Reshaping a nanobody's interface with RelE

The starting design is a nanobody modelled against the addiction module toxin RelE from Actinomycetes. Its first two binding loops rest on a target helix, while its third reaches in beside that helix and then runs along the target's N-terminal strand.

Target: MPYIIEIMDGERYTIEIEPEVCLWLENIPAHHYVIAEQKVDRLAENATTLGEPYTRHLGGRLRELRFHLDGNAQRITYWVAPGRRIVLLPVFRKTRMRETAEVERAHAAQAACEARHVPAAEHAVYSRDIKEELR

Starting nanobody: EVQLVESGGGVVQPGGSLRLSCAASGFTFSSYAMSWVRQAPGKGPEWVSYIFFDGSITRYADSVKGRFTISRDNSKNTLYLQMNSLRPEDTALYYCAKPVSGISGNRYELSSQGTLVTVSS

This is the structural model for those sequences.
Amino acid sequence: MPYIIEIMDGERYTIEIEPEVCLWLENIPAHHYVIAEQKVDRLAENATTLGEPYTRHLGGRLRELRFHLDGNAQRITYWVAPGRRIVLLPVFRKTRMRETAEVERAHAAQAACEARHVPAAEHAVYSRDIKEELR
Amino acid sequence: EVQLVESGGGVVQPGGSLRLSCAASGFTFSSYAMSWVRQAPGKGPEWVSYIFFDGSITRYADSVKGRFTISRDNSKNTLYLQMNSLRPEDTALYYCAKPVSGISGNRYELSSQGTLVTVSS
Repeated sequence: MPYIIEIMDGERYTIEIEPEVCLWLENIPAHHYVIAEQKVDRLAENATTLGEPYTRHLGGRLRELRFHLDGNAQRITYWVAPGRRIVLLPVFRKTRMRETAEVERAHAAQAACEARHVPAAEHAVYSRDIKEELR
Repeated sequence: EVQLVESGGGVVQPGGSLRLSCAASGFTFSSYAMSWVRQAPGKGPEWVSYIFFDGSITRYADSVKGRFTISRDNSKNTLYLQMNSLRPEDTALYYCAKPVSGISGNRYELSSQGTLVTVSS
């Protein structure tokens, strides 16, 4: 029977997830979740070197992770926090008409996150079991 | 259920080479990144190497960079670790490991077996 261990020795960044992104990850179709999970995995392994077109700087400490789900452009905003942490902030679908408001909202979320000074260990470790959801 | 079966371990002299294999089943192997983890006698587990689901990204612990090469064959559901220039400190039980989540990454689901590598003169 397999067992689970935690190993903290890699160069990988720890992913922390604000509630909005947690809710989004729980509610997207399973095949979209696999894609989103892969994009976040890549970011965590390459946080300081992964650039355009996969990520983009949005000003200040704010960045966005960029990908598509069934042809729809998706953005997960994030910031690289002290202690080798990446905090996922608001998520949104990019449309030509609403990006400025979403970026402003993400800046506010980043500032609030930084001001809270929550230790990495208090952010939930996220996992979704999708074996039965895939067909 | 997730099943991971390692093979290819053995006893070699310092400077020797071994190739480890890991047969995977019970999940969609081609959708997940994989890692190798090792545990030396009397030590805690140590992450060794990582490979992205499509093989496009690999990473290595500093202690093995330049000597070990991780690879995968998604058509055969198999993960590999080529180990060259082996040193006595590489002696360990080696496990292939599926991360619990590509998001959390630091937690691994291990098989109960592993494959033993002993490097001694």

The structures and binding effects described here may be plausible, but all are computed, not measured. Residues are numbered sequentially along each chain, not by an antibody scheme. Each step makes substitutions in the parent, the best nanobody so far.

Q: Does I103L improve recognition of the target?

A: No, predicted recognition is about the same. Nanobody I103 nestles among target I15, L25, Y33, E37, V40 and Y126. Leucine trades I15 and L25 for target I17, and hydrogen bonds from the loop to target R12 and Y126 disappear. This largely hydrophobic pocket seems to accept either isomer. The parent keeps isoleucine.

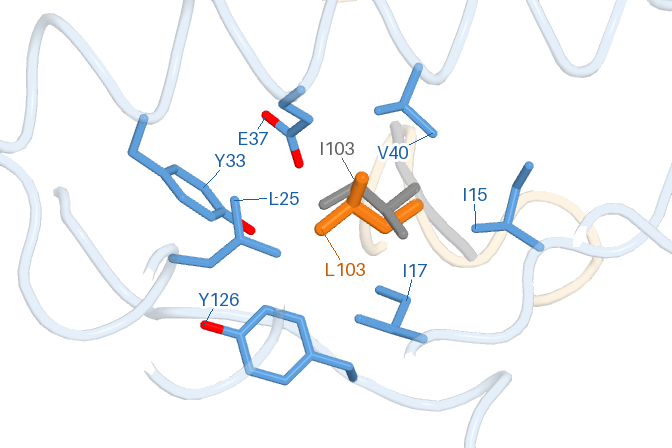
I103L, with the old side chain gray, the new one orange and target residues blue, including I15, I17, L25 and Y126. These views use one predicted model apiece and draw its polar contacts as dashes; some don't hold up in repeat predictions, and the text doesn't count them.

Q: Would the A33G+F52R variant outcompete the parent for the target?

A: No, it is predicted to lose by a wide margin. Nanobody A33 grazes target D41, and nanobody F52 lies against target Q38 and R42. The variant cannot be placed reliably. Arginine might repel R42, and glycine might loosen the loop, but their effects cannot be separated here.

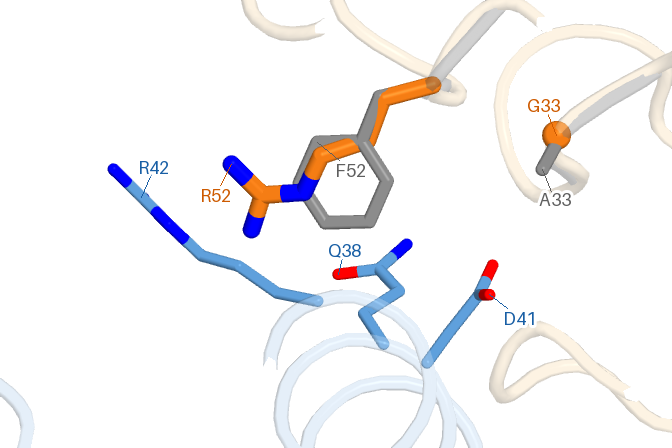
A33G+F52R laid onto the parent's pose, beside target Q38, D41 and R42.

Q: Does Y50S damage binding to the target?

A: It doesn't; computed binding holds about steady. Nanobody Y50 hydrogen-bonds to target D41 and leans on target E45, whereas serine makes no lasting contact. The contacts do not explain why this loss costs so little. Tyrosine stays.

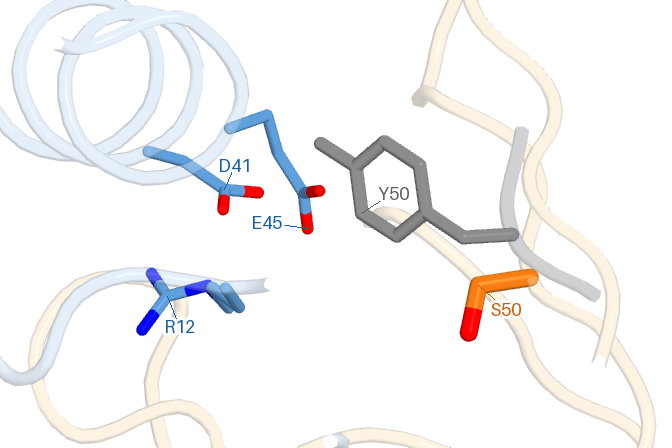
Y50S with target R12, D41 and E45.

Q: Is S101E likely to hurt the interaction?

A: Yes, it is predicted to hurt badly. Nanobody S101 hydrogen-bonds to target E37 and the backbone of target Y126, and touches target S127. Glutamate leaves no dependable binding arrangement, perhaps because it is too long for the space and brings a negative charge near E37.

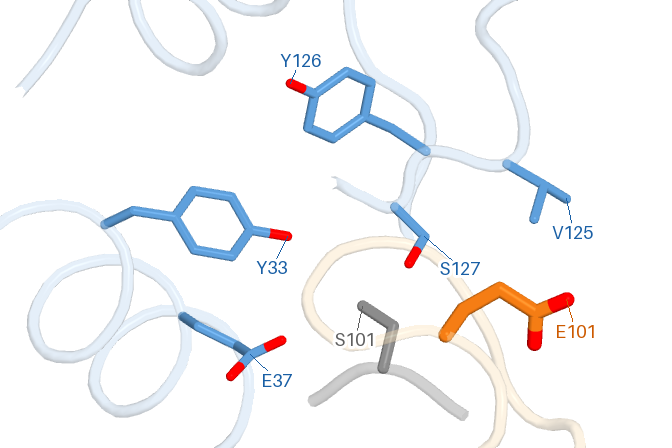
S101E with target Y33, E37, Y126 and S127.

Q: Is the A33L variant an improvement over the parent?

A: No, modelled binding is far worse. Alanine only brushes target D41, yet with leucine the complex becomes uncertain. There may be too little room here for a branched hydrocarbon, which also offers a carboxylate no polar partner.

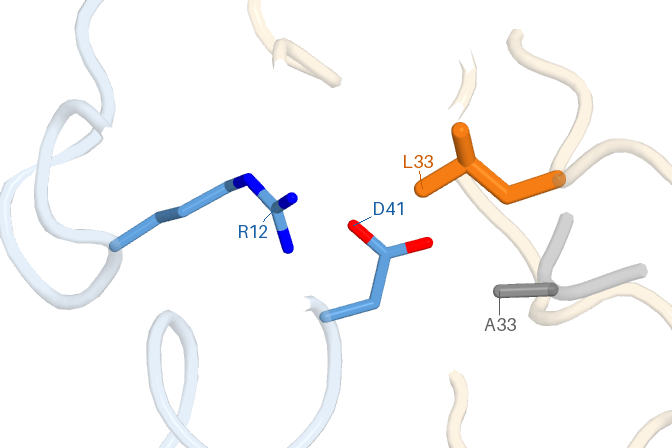
A33L beside target R12 and D41.

Q: Does F52Q+G102I give better recognition of the target?

A: No, predicted recognition worsens, and no clear binding mode emerges. Glutamine removes the ring that lies on target Q38 and R42. Isoleucine adds bulk where the backbone of nanobody G102 hydrogen-bonds to target R12 and E37. Either change, or both, could be responsible.

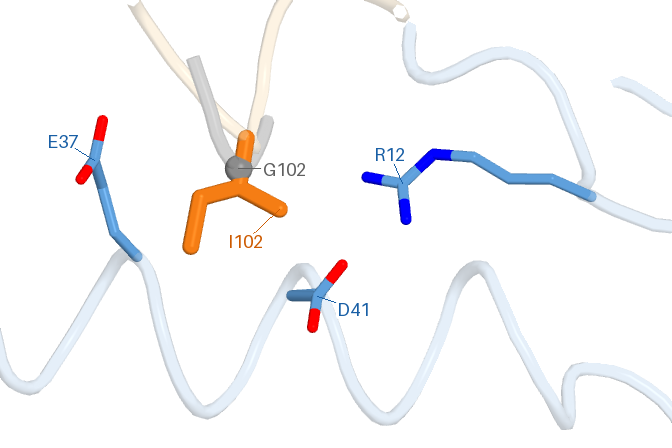
The G102I substitution with target R12, E37 and D41.

Q: Would the R59S variant beat the parent to the target?

A: No, it is expected to lose heavily. Nanobody R59 forms salt bridges with target E11 and E45 and hydrogen-bonds to the E45 backbone. With serine, the nanobody has no convincing placement. A short, neutral side chain presumably can neither reach this acidic patch nor complement its charge.

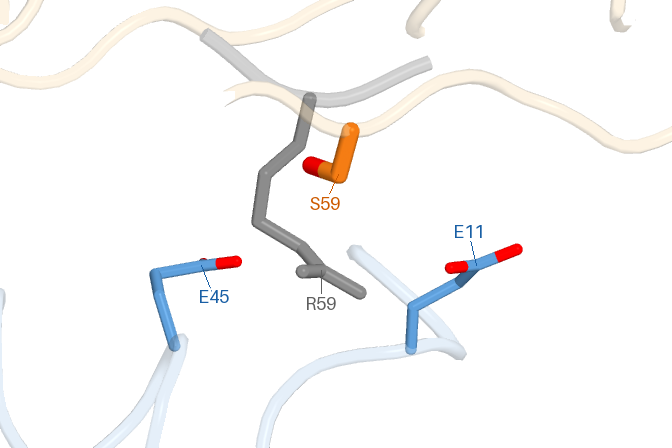
R59S with target E11 and E45.

Q: Does A33S weaken binding?

A: It doesn't; predicted binding improves. Where alanine merely skims target D41, serine forms a hydrogen bond to it. Elsewhere, nanobody S104 gains contact with target V125. The hydroxyl seems to supply a polar partner without the bulk of leucine. A33S is carried forward.

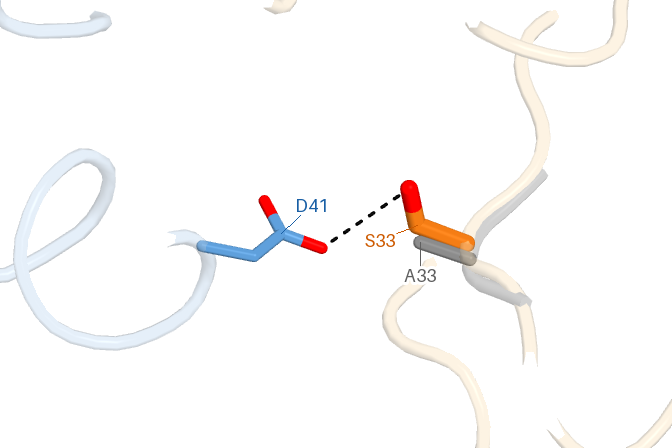
A33S beside target D41.

Q: Is S101F likely to harm the interaction with the target?

A: Yes, the computed harm is severe. Phenylalanine removes the hydroxyl that engages target E37 and the Y126 backbone, and the complex is no longer well defined. Since a neutral replacement also fares badly, charge alone is unlikely to explain this position's sensitivity.

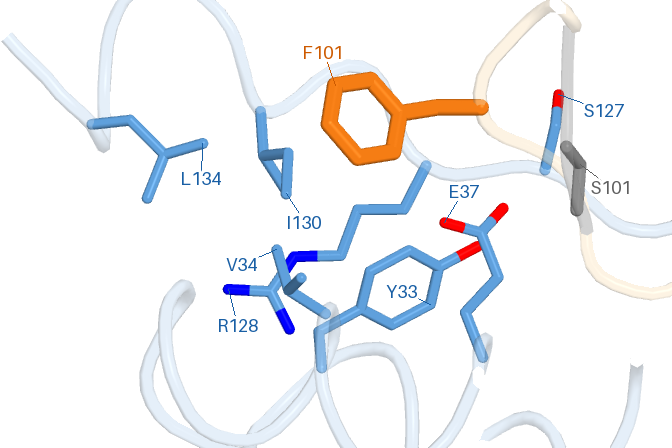
S101F among target Y33, V34, E37, S127 and I130.

Q: Does the S101I variant improve on the parent?

A: No, it is a large setback in predicted binding. Isoleucine is smaller than phenylalanine, but its side chain cannot hydrogen-bond to target E37 or Y126 either, and no trustworthy fit is found. The acidic, aromatic and aliphatic replacements together suggest that this site needs something small and polar.

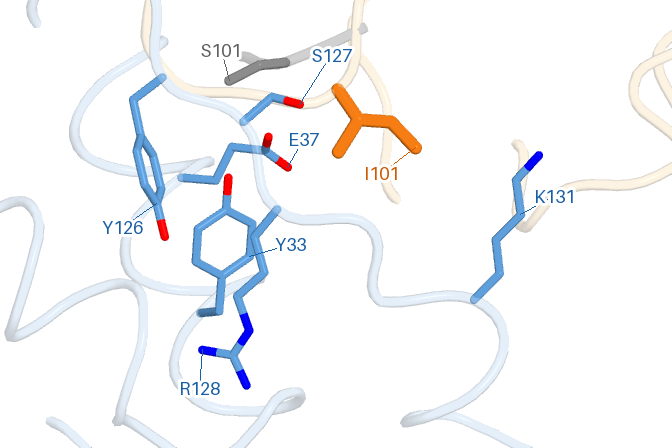
S101I among target Y33, E37, Y126 and S127.

Q: Does S31D confer improved recognition of the target?

A: Yes, modelled recognition improves. Aspartate keeps serine's backbone hydrogen bond to target Q38 and adds contact with target V34. No salt bridge appears, so the gain may come from a closer fit along the helix. S31D joins A33S in the parent.

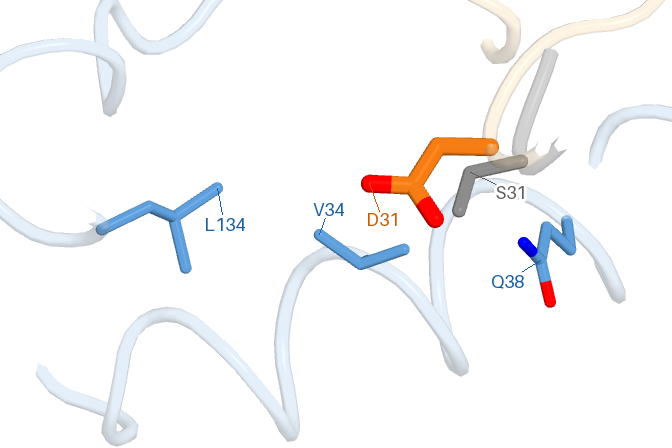
S31D with target V34, Q38 and L134.

Q: Would the F52Y+F53V variant outcompete the parent?

A: Yes, it is predicted to. In the parent, F52 rests on target Q38, D41 and R42. Tyrosine stays against Q38 and R42 and adds a hydrogen bond to the Q38 backbone, while valine preserves the Q38 contact of nanobody F53. Nanobody G102 gains a backbone hydrogen bond with target D41, and nanobody R107 loses touch with target V125. The new hydroxyl plausibly helps, but neither substitution is tested alone. Both are carried forward.

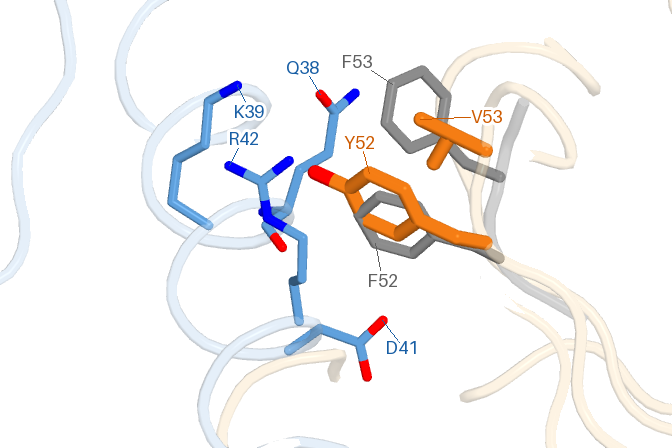
F52Y+F53V with target Q38, K39, D41 and R42.

Q: Does Y52K damage binding to the target?

A: It does; predicted binding suffers greatly. Lysine gives up the ring against target Q38 and R42 and the hydroxyl directed at the Q38 backbone, leaving the nanobody's position unresolved. As may also be true of the earlier arginine, a flexible, positive side chain seems ill suited to a spot beside R42.

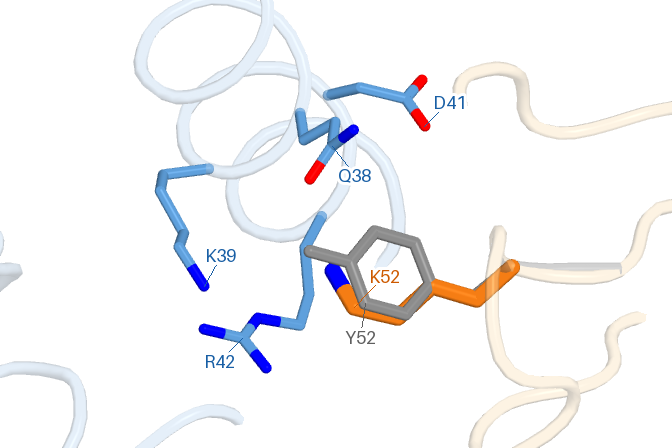
Y52K laid onto the parent's pose, near target Q38, K39, D41 and R42.

Q: Is Y108F likely to hurt the interaction?

A: No, the modelled interaction stays about the same. Both residues pair their backbone with target I5 and lie against target I7, so the hydroxyl appears dispensable. Contacts elsewhere in the loop shift with no clear net effect. The parent retains tyrosine.

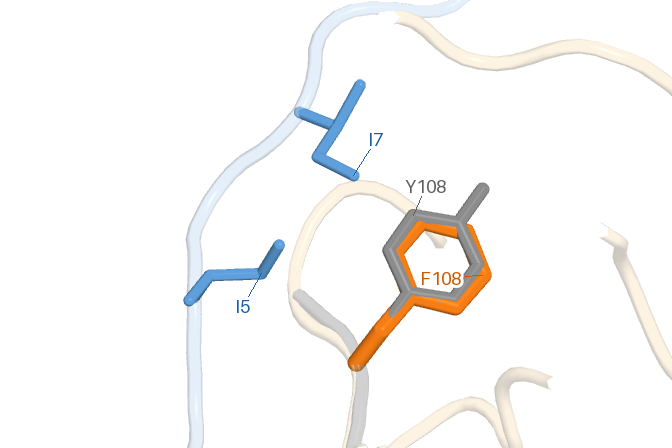
Y108F beside target I5 and I7.

Q: Is the Y108P variant better than the parent at binding the target?

A: No, it is predicted to be far worse, with no reliable bound structure. Proline lacks the amide hydrogen used in strand pairing and constrains the backbone. It probably disrupts the pairing with target I5, besides removing the ring that covers target I7.

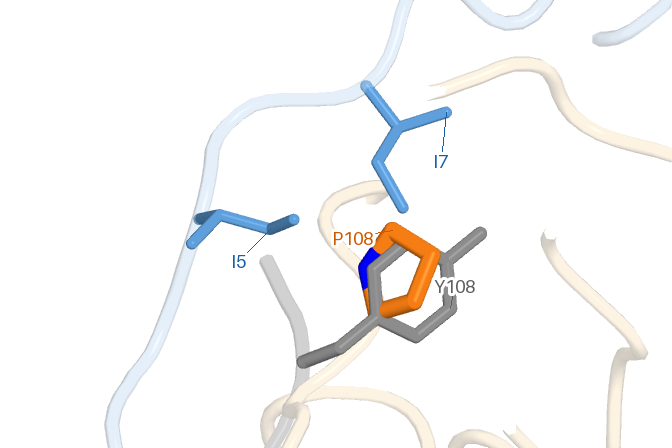
Y108P beside target I5 and I7.

Q: Does G102R improve recognition of the target?

A: No, computed recognition falls sharply. The backbone of nanobody G102 hydrogen-bonds to target R12, E37 and D41, whereas the arginine variant finds no settled fit. Despite the nearby acids, there may be no room for a side chain. That would also fit the earlier result with G102I, though that came paired with another substitution.

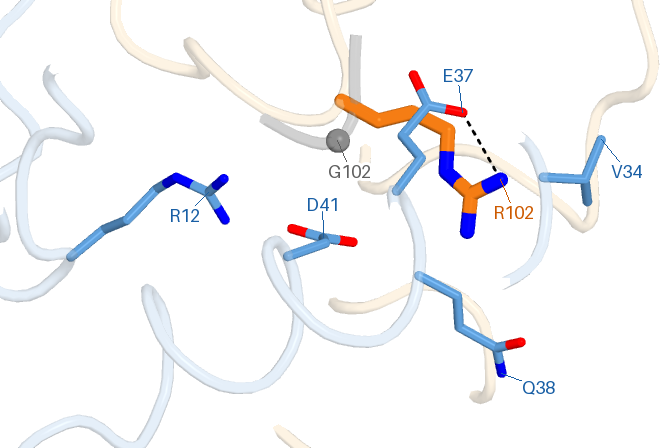
G102R among target R12, E37, Q38 and D41.

The best design overall carries S31D+A33S+F52Y+F53V. It is predicted to bind far better than the starting nanobody, and its interface is modelled with confidence.

Final nanobody: EVQLVESGGGVVQPGGSLRLSCAASGFTFSDYSMSWVRQAPGKGPEWVSYIYVDGSITRYADSVKGRFTISRDNSKNTLYLQMNSLRPEDTALYYCAKPVSGISGNRYELSSQGTLVTVSS

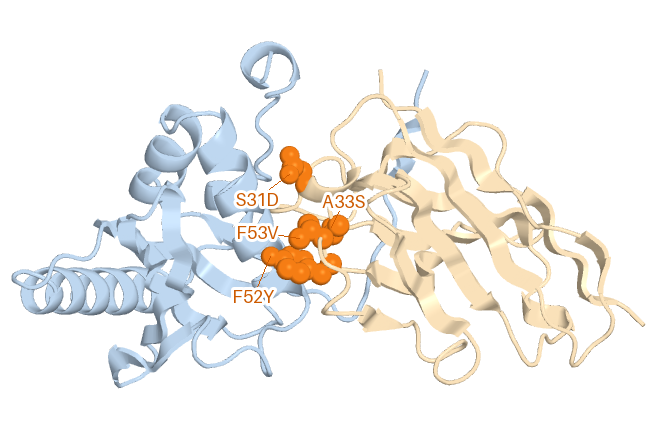
The whole final complex, with the target pale blue, the nanobody pale orange and the side chains of S31D+A33S+F52Y+F53V as orange spheres.

Along the target helix, the predictions favor a nanobody with aspartate at 31, a small hydrogen-bond donor at 33 facing target D41, and an aromatic ring at 52, best seen as tyrosine together with valine at 53. They also favor arginine at 59, facing target E11 and E45.

In the nanobody's third loop, they favor serine at 101, glycine at 102, a hydrophobic side chain such as isoleucine or leucine at 103, and an aromatic residue at 108 whose backbone can pair with the target strand. Nanobody position 50 is more forgiving and accepts serine. The changes to avoid appear to be bulk at 33, 101 or 102, positive charge at 52, loss of the long basic side chain at 59, and proline at 108.